# Antibody Fv variants against a DUF5753 domain-containing protein

The target is a DUF5753 domain-containing protein from the Terrabacteria group.

Target sequence: MASLSSLFVAGPGGVMTDEVGVVTGDLELCTELSDDGKLSAAVRYEGAEEWYAVTGGSCVLADPRDHEQVHSLLLGILHRPDG

Starting Fv, with the heavy (H:) and light (L:) chains each numbered sequentially: VH: EVQLVESGGGLVQPGGSLRLSCAASGFDFSGATMNWVRQAPGKGLEWVGEINPKQLDYTTHYAESVKGRFTISRDDSKNSLYLQMNSLKTEDTAVYYCARIASIVAAGSSDDDYTAPWGQGTTVTVSS VL: DIVMTQTPLSLSVTPGQPASISCKSSQSLEGIFGRNSLNWVLQKPGQSPQRLIYEASNRASGVPDRFSGSGSGTDFTLKISRVEAEDVGVYYCMQNKKGLTFGQGTKLEIK

The two are predicted to dock like this:
């Protein structure tokens, strides 16, 4: 398994999660790639320990080398300027 | 060193009240979901309830057997967890533990990232 | 509520022999990243619970490697490869996916 983690800010529209619904503000994104090629995304509030599954935030990668690029793309979509 | 230390137990009559405390150290208490667990004499472990961190507005959840009678609170500035027990029944007689067990440790490397060692507990006896 | 069922409830083992304890949950404990929110704790006579296994298969610090956990979804197993006298006590499985729920406990004795 491989994992990547990044801090970001979600705007008022937030990130939909399976466990608690919409989360907003200062968050951390974690993506893990399993040995069978499944990529899963989770977020948590910065400073809190509990993770929540990003709703619809999984896929299967044909090439594990794409993990970093998918993670960066998710950050670009989810990260919004303050304001 | 990660530690949880319970206190405040004692003897109380049915219908009475008691407030338990749990002092936490060695981990980021303010980010943790914290739990109370109890064990009646000769019985197994039973979950009492939980309280979420500030980021989730300190929301709480309780076992059905204690809803409406017990209230969990926390003071992050003191790294302390509390259990206010009202309308106590003889069935509430138990050793009470606080517990910290995280759901996942993404990129975590040690058990102290997931769980705190259990403390000695504090004994509550509800008897006439 | 997630119900946890342990079998057997009592186990008597000759020292040096293996032991196996089963834990079944009423709902899948598989969560985010395919990890299972299943833990094992041991309560030795007269003591508080102590950590053994977290995330179904990871040994806590200081736990001998004769202890191992396995399983996923709803079916989990704790194995002791060679039981020693110090292993006597009550073993609980515990889920932490939704609140905390414990199995009934399995009392391990030496015969």
């Amino acid at each position: 398994m491989a994992s990547l983690s990044s801090l970001f800010v979600a705007g008022p529209g937030g990130v939909m999660t399976d466990e608690v619904g919409v989360v907003t503000g200062d968050l951390e994104l974690c993506t893990e790639l399993s040995d069978d090629g499944k990529l899963s995304a989770a977020v948590r509030y910065e400073g809190a320990e509990e993770w929540y599954a990003v709703t619809g935030g999984s896929c299967v990668l044909a090439d594990p080398r794409d993990h970093e690029q998918v993670h960066s793309l998710l950050l670009g979509i989810l990260h919004r300027p303050d304001g | 060193e990660v530690q949880l230390v319970e206190s405040g137990g004692g003897l109380v009559q049915p219908g009475g009240s008691l407030r338990l405390s749990c002092a936490a150290s060695g981990f980021d208490f303010s980010g943790a979901t914290m739990n109370w667990v109890r064990q009646a004499p000769g019985k197994g472990l039973e979950w009492v309830g939980e309280i979420n961190p500030k980021q989730l507005d300190y929301t709480t959840h309780y076992a059905e057997s204690v809803k409406g009678r017990f209230t969990i609170s926390r003071d992050d500035s003191k790294n302390s967890l509390y259990l206010q027990m009202n309308s106590l029944k003889t069935e509430d007689t138990a050793v009470y533990y606080c517990a910290r067990i995280a759901s996942i440790v993404a990129a975590g490397s040690s058990d102290d990232d997931y769980t705190a060692p259990w403390g000695q507990g504090t004994t509550v006896t509800v008897s006439s | 509520d997630i119900v946890m069922t342990q079998t057997p409830l009592s186990l008597s083992v000759t020292p040096g022999q293996p032991a196996s304890i089963s834990c079944k949950s009423s709902q899948s404990l598989e969560g985010i990243f395919g990890r299972n929110s299943l833990n094992w704790v041991l309560q030795k006579p007269g003591q508080s619970p102590q950590r053994l296994i977290y995330e179904a298969s990871n040994r806590a610090s200081g736990v001998p490697d004769r202890f191992s956990g396995s399983g996923s979804g709803t079916d989990f197993t704790l194995k002791i490869s060679r039981v020693e006298a110090e292993d006597v006590g009550v073993y609980y499985c515990m889920q932490n996916k939704k609140g905390l729920t414990f199995g009934q406990g399995t009392k391990l004795e030496i015969k």

Every structure and binding outcome here comes from computation rather than experiment.

## H:S103Y

With H:S103Y, predicted binding comes out about equal to that of the starting design, which remains the reference, meaning the best design so far. H:Ser103, in CDR-H3, hydrogen-bonds to target Glu50 through its backbone and its side chain. Tyrosine gives up these bonds and only grazes target Glu49. The bonds therefore seem to add little, perhaps because water can satisfy the carboxylate about as well as serine does.

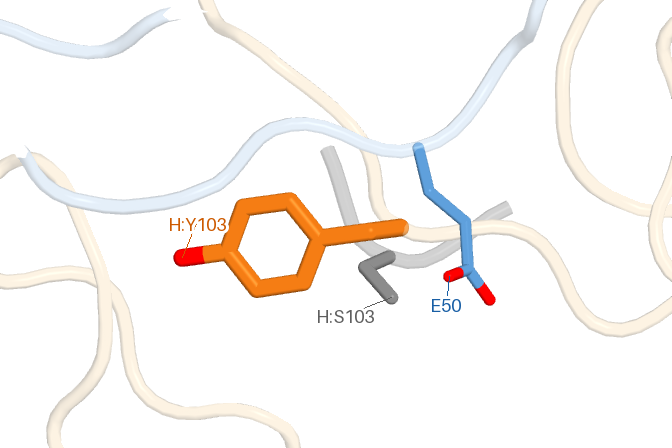
H:S103Y beside target Glu50, with the old side chain in gray, the new one in orange and the target in blue. Throughout, dashed lines are the polar contacts of just the one model drawn; a bond that most other predictions lack is treated as absent in the text.

## H:S103H/L:R35T

Computed for H:S103H/L:R35T: far weaker binding to the target. The pair is dropped. In the reference, H:Ser103 bonds to target Glu50, while L:Arg35 in CDR-L1 forms a salt bridge with target Glu32. The variant cannot be placed reliably on the target, so its contacts are unknown.

Threonine is short and uncharged and cannot reproduce the salt bridge. Since H:Ser103 has already been replaced without a predicted cost, the arginine is the likelier cause, though this variant does not separate the substitutions.

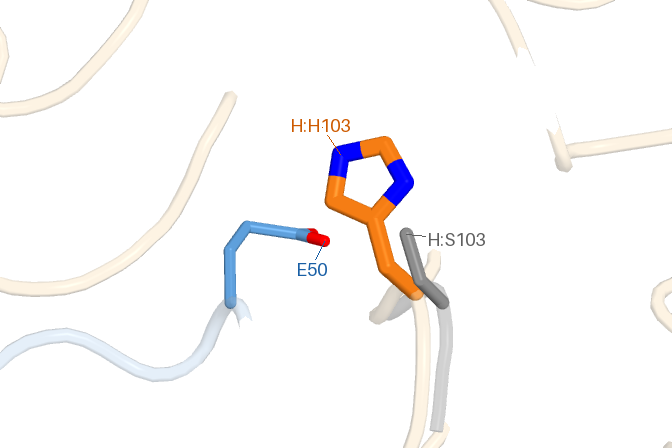
H:S103H near target Glu50, with the variant superimposed on the pose of the reference.

## H:S103F

The prediction marks H:S103F as probably a neutral change, and the reference stands. Phenylalanine replaces the serine's hydrogen bonds to target Glu50 with packing against the same residue. The ring may repay what the polar contacts provide, or neither interaction may matter much. The similar result with tyrosine favors the second reading.

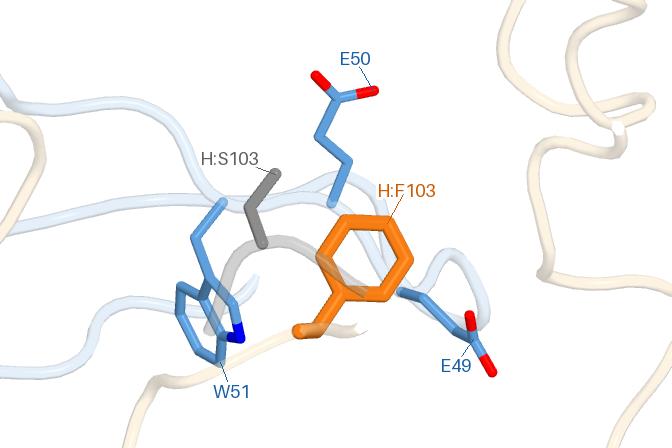
H:S103F with target Glu49, Glu50 and Trp51.

## H:I104E/H:A106F

The binder is changed by H:I104E/H:A106F, and what follows is a predicted impairment of binding. Both positions lie in CDR-H3. H:Ile104 rests against target Trp51, whereas glutamate hardly reaches it. H:Ala106 only brushes target Glu32, whereas phenylalanine packs against target Cys30 and Trp51. L:Ile32 also picks up contact with target Ala42.

A plausible cost is the glutamate, which removes a hydrophobic partner from the indole and brings negative charge toward an acidic surface. The bulky phenylalanine could also contribute, and neither substitution is kept.

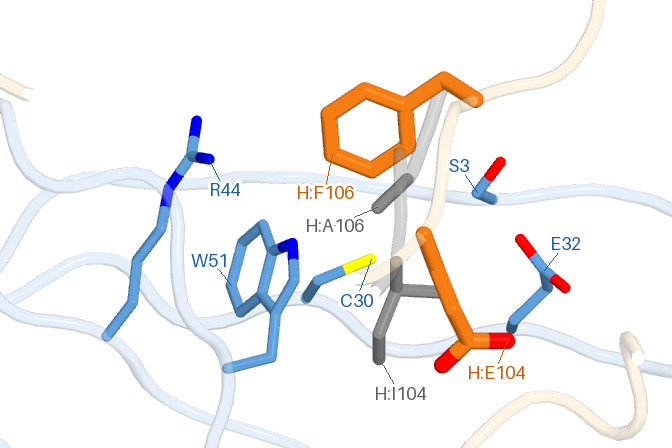
H:I104E/H:A106F with target Cys30, Glu32, Arg44 and Trp51.

## H:D28H/L:R35N

Predicted binding with H:D28H/L:R35N worsens sharply, and the pair is set aside. H:Asp28, in CDR-H1, has only a glancing contact with target Gly47, while L:Arg35 pairs with target Glu32. No dependable bound arrangement emerges for the variant.

Asparagine can donate hydrogen bonds but lacks arginine's charge and reach. Removal of L:Arg35 is common to this variant and H:S103H/L:R35T, which points toward the salt bridge without clearing the accompanying histidines.

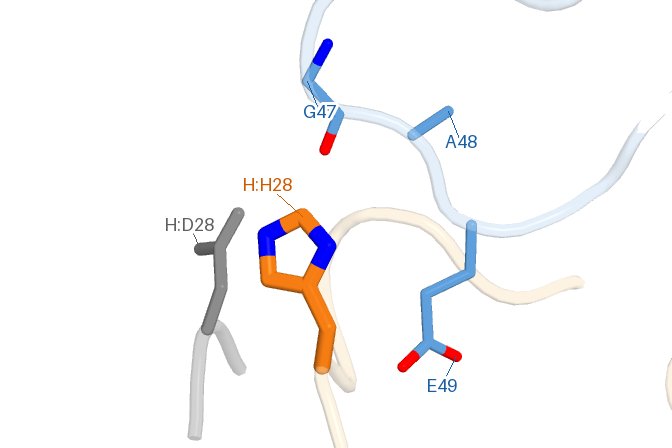
H:D28H beside target Gly47, Ala48 and Glu49.

## H:L56I

With H:L56I, the modelled binder appears to bind the target just as tightly, so leucine stays. Either isomer at this CDR-H2 position lies against target Tyr45, suggesting that the ring accepts an aliphatic neighbor regardless of its branching. Elsewhere, L:Ile32 gains contact with target Glu19, and the backbone of H:Ser103 loses its hydrogen bond to target Glu50.

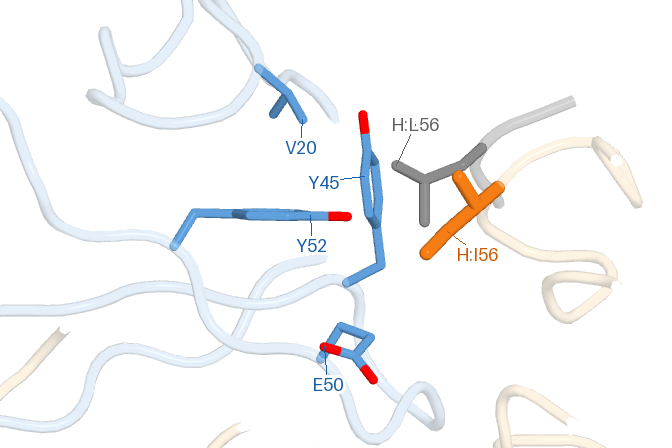
H:L56I with target Val20, Tyr45, Glu50 and Tyr52.

## L:R35H

With L:R35H, predicted binding comes out weaker than for the reference, and arginine is retained. The salt bridge to target Glu32 gives way to a marginal contact. Histidine is shorter than arginine and mostly uncharged at neutral pH, making it a poorer partner for a carboxylate.

This variant isolates the position and supports a role for the charge pair. The loss is smaller than in the double variants carrying threonine or asparagine here, which could reflect either the replacement residue or their second substitutions.

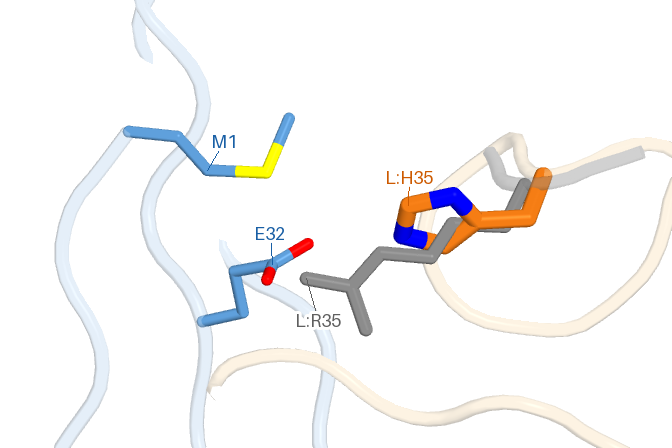
L:R35H with target Met1 and Glu32.

## H:A106P

Computed for H:A106P: tighter binding to the target. This variant becomes the reference. Alanine only skims target Glu32, and proline adds no more than a light touch on target Trp51. Meanwhile, L:Ile32 gains contact with target Glu19 and loses it with target Ala53.

These small shifts do not readily explain the gain. Proline restricts backbone rotation, so one possibility is that it holds CDR-H3 in a shape suited to the target.

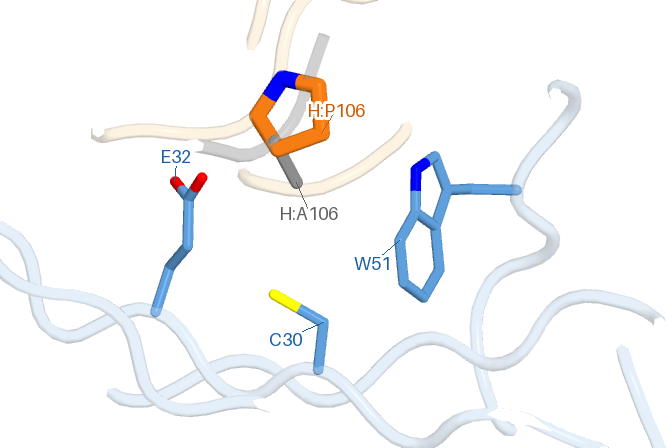
H:A106P with target Cys30, Glu32 and Trp51.

## L:I32V

The prediction marks L:I32V as probably a better binder, and the substitution joins H:A106P in the reference. In CDR-L1, isoleucine contacts target Glu19, Trp51 and Tyr52. Valine keeps the aromatic partners and lets go of Glu19, while H:Ala102 settles against target Glu49.

Valine has the same beta branching with one carbon fewer. It may fit more comfortably beside the aromatic residues, without pressing a nonpolar group against an acidic one.

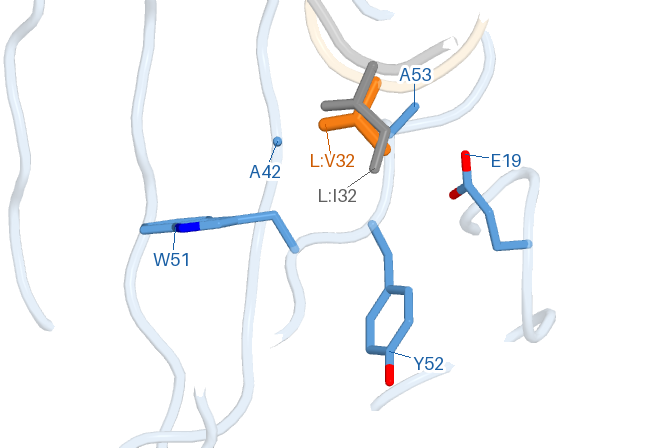
L:I32V with target Glu19, Trp51, Tyr52 and Ala53.

## H:G31H

The binder is changed by H:G31H, and the computed consequence is impaired binding, so glycine stays. In CDR-H1, H:Gly31 makes a backbone-to-backbone hydrogen bond with target Glu49. Histidine preserves it and adds packing against target Gly47 and Ala48. However, H:Gln55 loses its hydrogen bond to the backbone of target Glu46, along with its own contact with Ala48.

The new side chain seems to compete with CDR-H2 for the same target loop, displacing contacts without adequately replacing them.

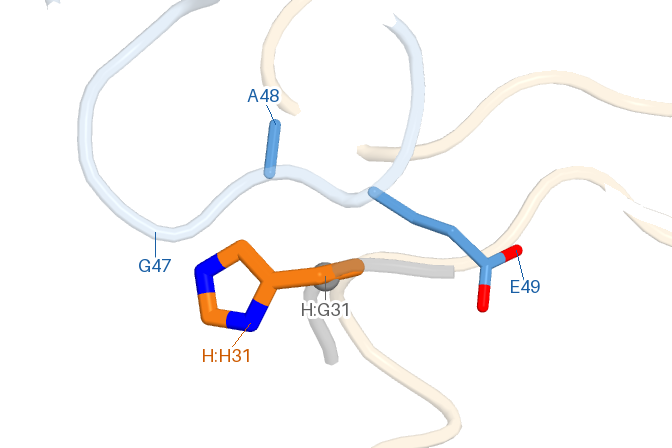
H:G31H beside target Gly47, Ala48 and Glu49.

## L:F33K

Predicted binding with L:F33K worsens greatly, and the reference is unchanged. L:Phe33, in CDR-L1, covers target Cys30, Glu32, Ser40 and Ala42, all on strands. With lysine there is no trustworthy model of the complex from which to read contacts.

A flat ring probably suits this patch of mostly small side chains. Flexible, charged lysine is unlikely to cover it in the same way, even with a glutamate nearby as a possible partner.

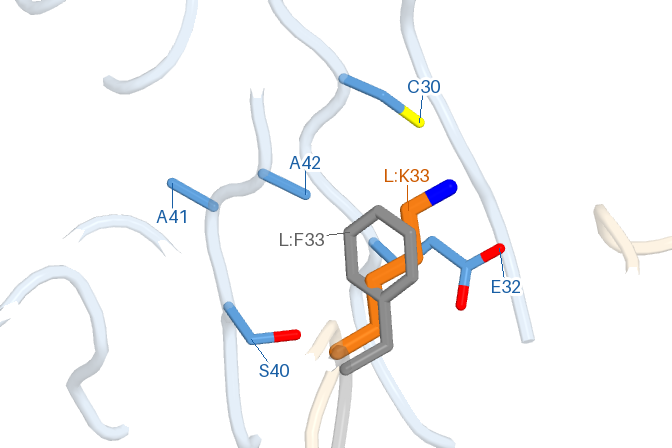
L:F33K with target Cys30, Glu32, Ser40 and Ala42.

## L:V32Y

With L:V32Y, the modelled binder appears to bind the target far less tightly, and valine is kept. L:Val32 sits against target Trp51 and Tyr52. Tyrosine contacts target Glu19, Trp51 and Ala53 and hydrogen-bonds to the Trp51 backbone, but it leaves Tyr52. H:Ile104 also loses its packing against target Trp51.

The large ring may disturb how CDR-L1 and CDR-H3 fit around the tryptophan. The predicted order of valine, then isoleucine, then tyrosine is consistent with limited room at this position.

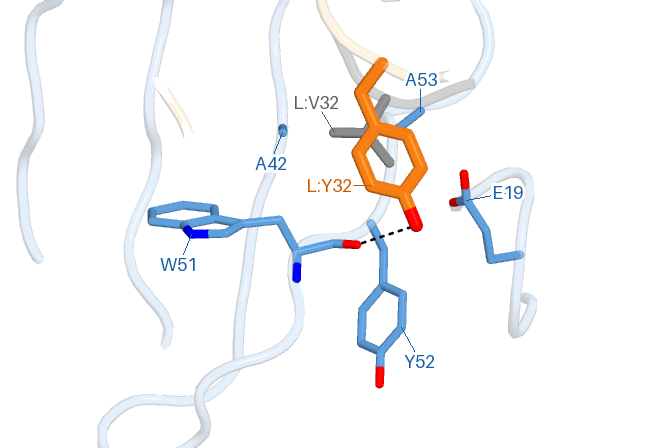
L:V32Y with target Glu19, Trp51, Tyr52 and Ala53.

## H:A107V

With H:A107V, computed binding comes out level with the reference, and the substitution is not adopted. H:Ala107, in CDR-H3, lies against target Met1 and Glu32, and its backbone hydrogen-bonds to that glutamate. Valine keeps the packing but loses the bond, and H:Ala102 slips away from target Glu49. Either these contacts are minor or the larger nonpolar surface offsets their loss.

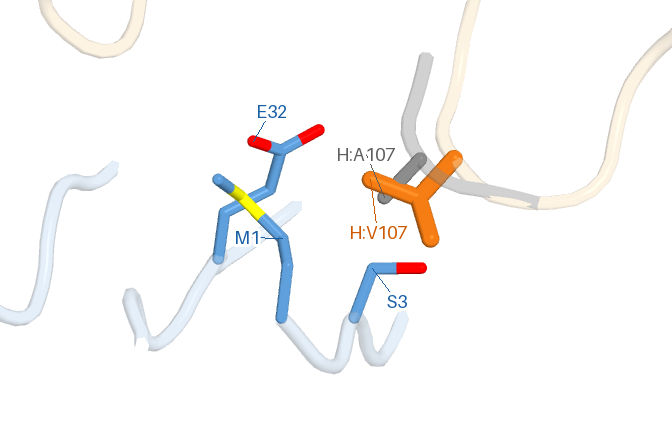
H:A107V with target Met1, Ser3 and Glu32.

## H:A107N

Computed for H:A107N: essentially unaltered binding to the target. Alanine stays in the reference. Asparagine trades the packing against target Met1 and Glu32, and the backbone hydrogen bond, for a side-chain hydrogen bond to Glu32. The position seems to tolerate modestly sized residues, whether polar or nonpolar.

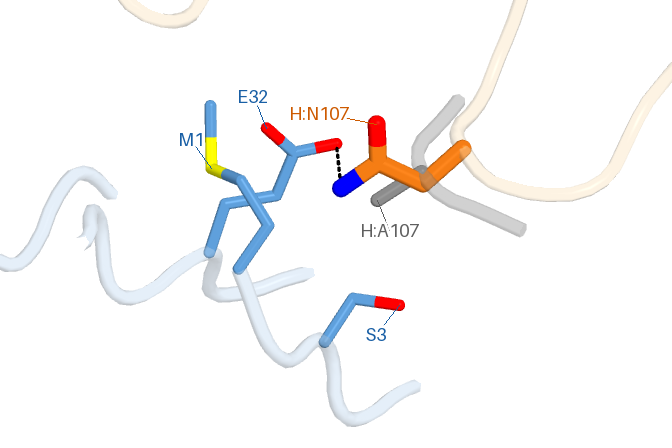
H:A107N with target Met1, Ser3 and Glu32.

## H:P53I/H:S103G

The prediction marks H:P53I/H:S103G as probably a better binder, and both substitutions enter the reference. In CDR-H2, H:Pro53 scarcely meets target Ala48, whereas isoleucine packs against target Tyr45. H:Gly103 gives up the serine's hydrogen bonds to target Glu50 and makes no lasting contact with the target.

The surroundings also shift. H:Thr33 now hydrogen-bonds to target Glu50, H:Ala32 meets target Glu49, and H:Leu56 reaches target Val20. H:Gln55 loses its links to target Glu46 and Ala48, and H:Ala102 leaves target Glu49.

The same H:Gln55 contacts disappear with H:G31H, but here more hydrophobic cover around target Tyr45 and a new partner for Glu50 may outweigh the loss. Removing proline and adding glycine can each free a loop to resettle, so neither can be credited alone.

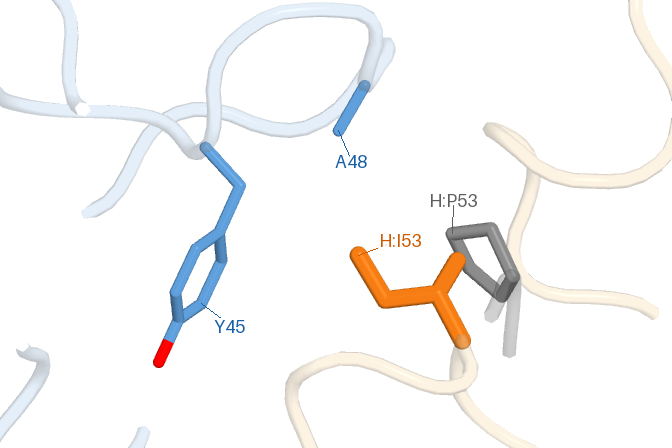
H:P53I with target Tyr45 and Ala48.

## H:P53I/H:S103G/H:A106P/L:I32V

The best design of the series carries these four substitutions. It has a confidently modelled interface and is predicted to bind far better than the starting Fv.

Final sequence: VH: EVQLVESGGGLVQPGGSLRLSCAASGFDFSGATMNWVRQAPGKGLEWVGEINIKQLDYTTHYAESVKGRFTISRDDSKNSLYLQMNSLKTEDTAVYYCARIAGIVPAGSSDDDYTAPWGQGTTVTVSS VL: DIVMTQTPLSLSVTPGQPASISCKSSQSLEGVFGRNSLNWVLQKPGQSPQRLIYEASNRASGVPDRFSGSGSGTDFTLKISRVEAEDVGVYYCMQNKKGLTFGQGTKLEIK

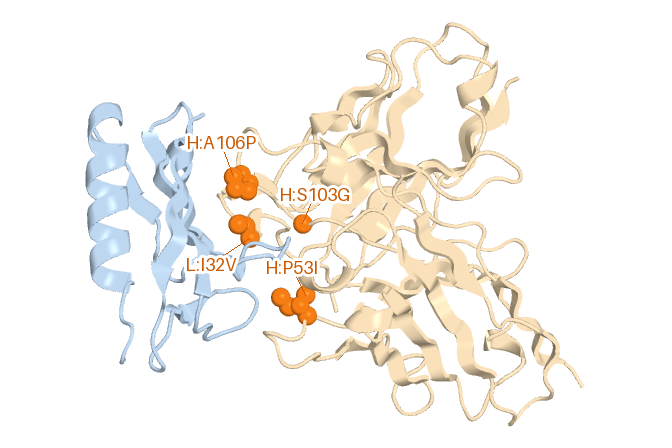
The whole final complex, with the target in pale blue, the binder in pale orange and the side chains that differ from the start as orange spheres.

## What this target wants from a binder

The clearest predicted preferences lie in CDR-L1. They favor a long, positive side chain at L:Arg35 for target Glu32, and an aromatic ring at L:Phe33 over target Cys30, Glu32, Ser40 and Ala42. Against target Trp51 and Tyr52, they favor the small, branched L:Val32.

In CDR-H3, the predictions favor H:Pro106, which in the final model lies against target Cys30 and shares Trp51 with H:Val105. In CDR-H2, the aliphatic H:Ile53 and H:Leu56 join H:Gln55 around target Tyr45, although the isoleucine is tested only together with H:Gly103.

The target's acidic loop meets polar partners: Glu49 pairs with H:Arg100 and the backbone of H:Gly31, and Glu50 with H:Thr33. No variant tests that arginine or threonine directly. Heavy-chain positions 103 and 107 look comparatively permissive.

The predictions disfavor removing the charge of L:Arg35, replacing L:Phe33 with lysine, and adding bulky rings at L:Val32 or H:Gly31. Glutamate at H:Ile104 is also suspect, though seen only in a pair. Overall, they favor side chains that fit the available room over larger ones that gain contacts at a neighbor's expense.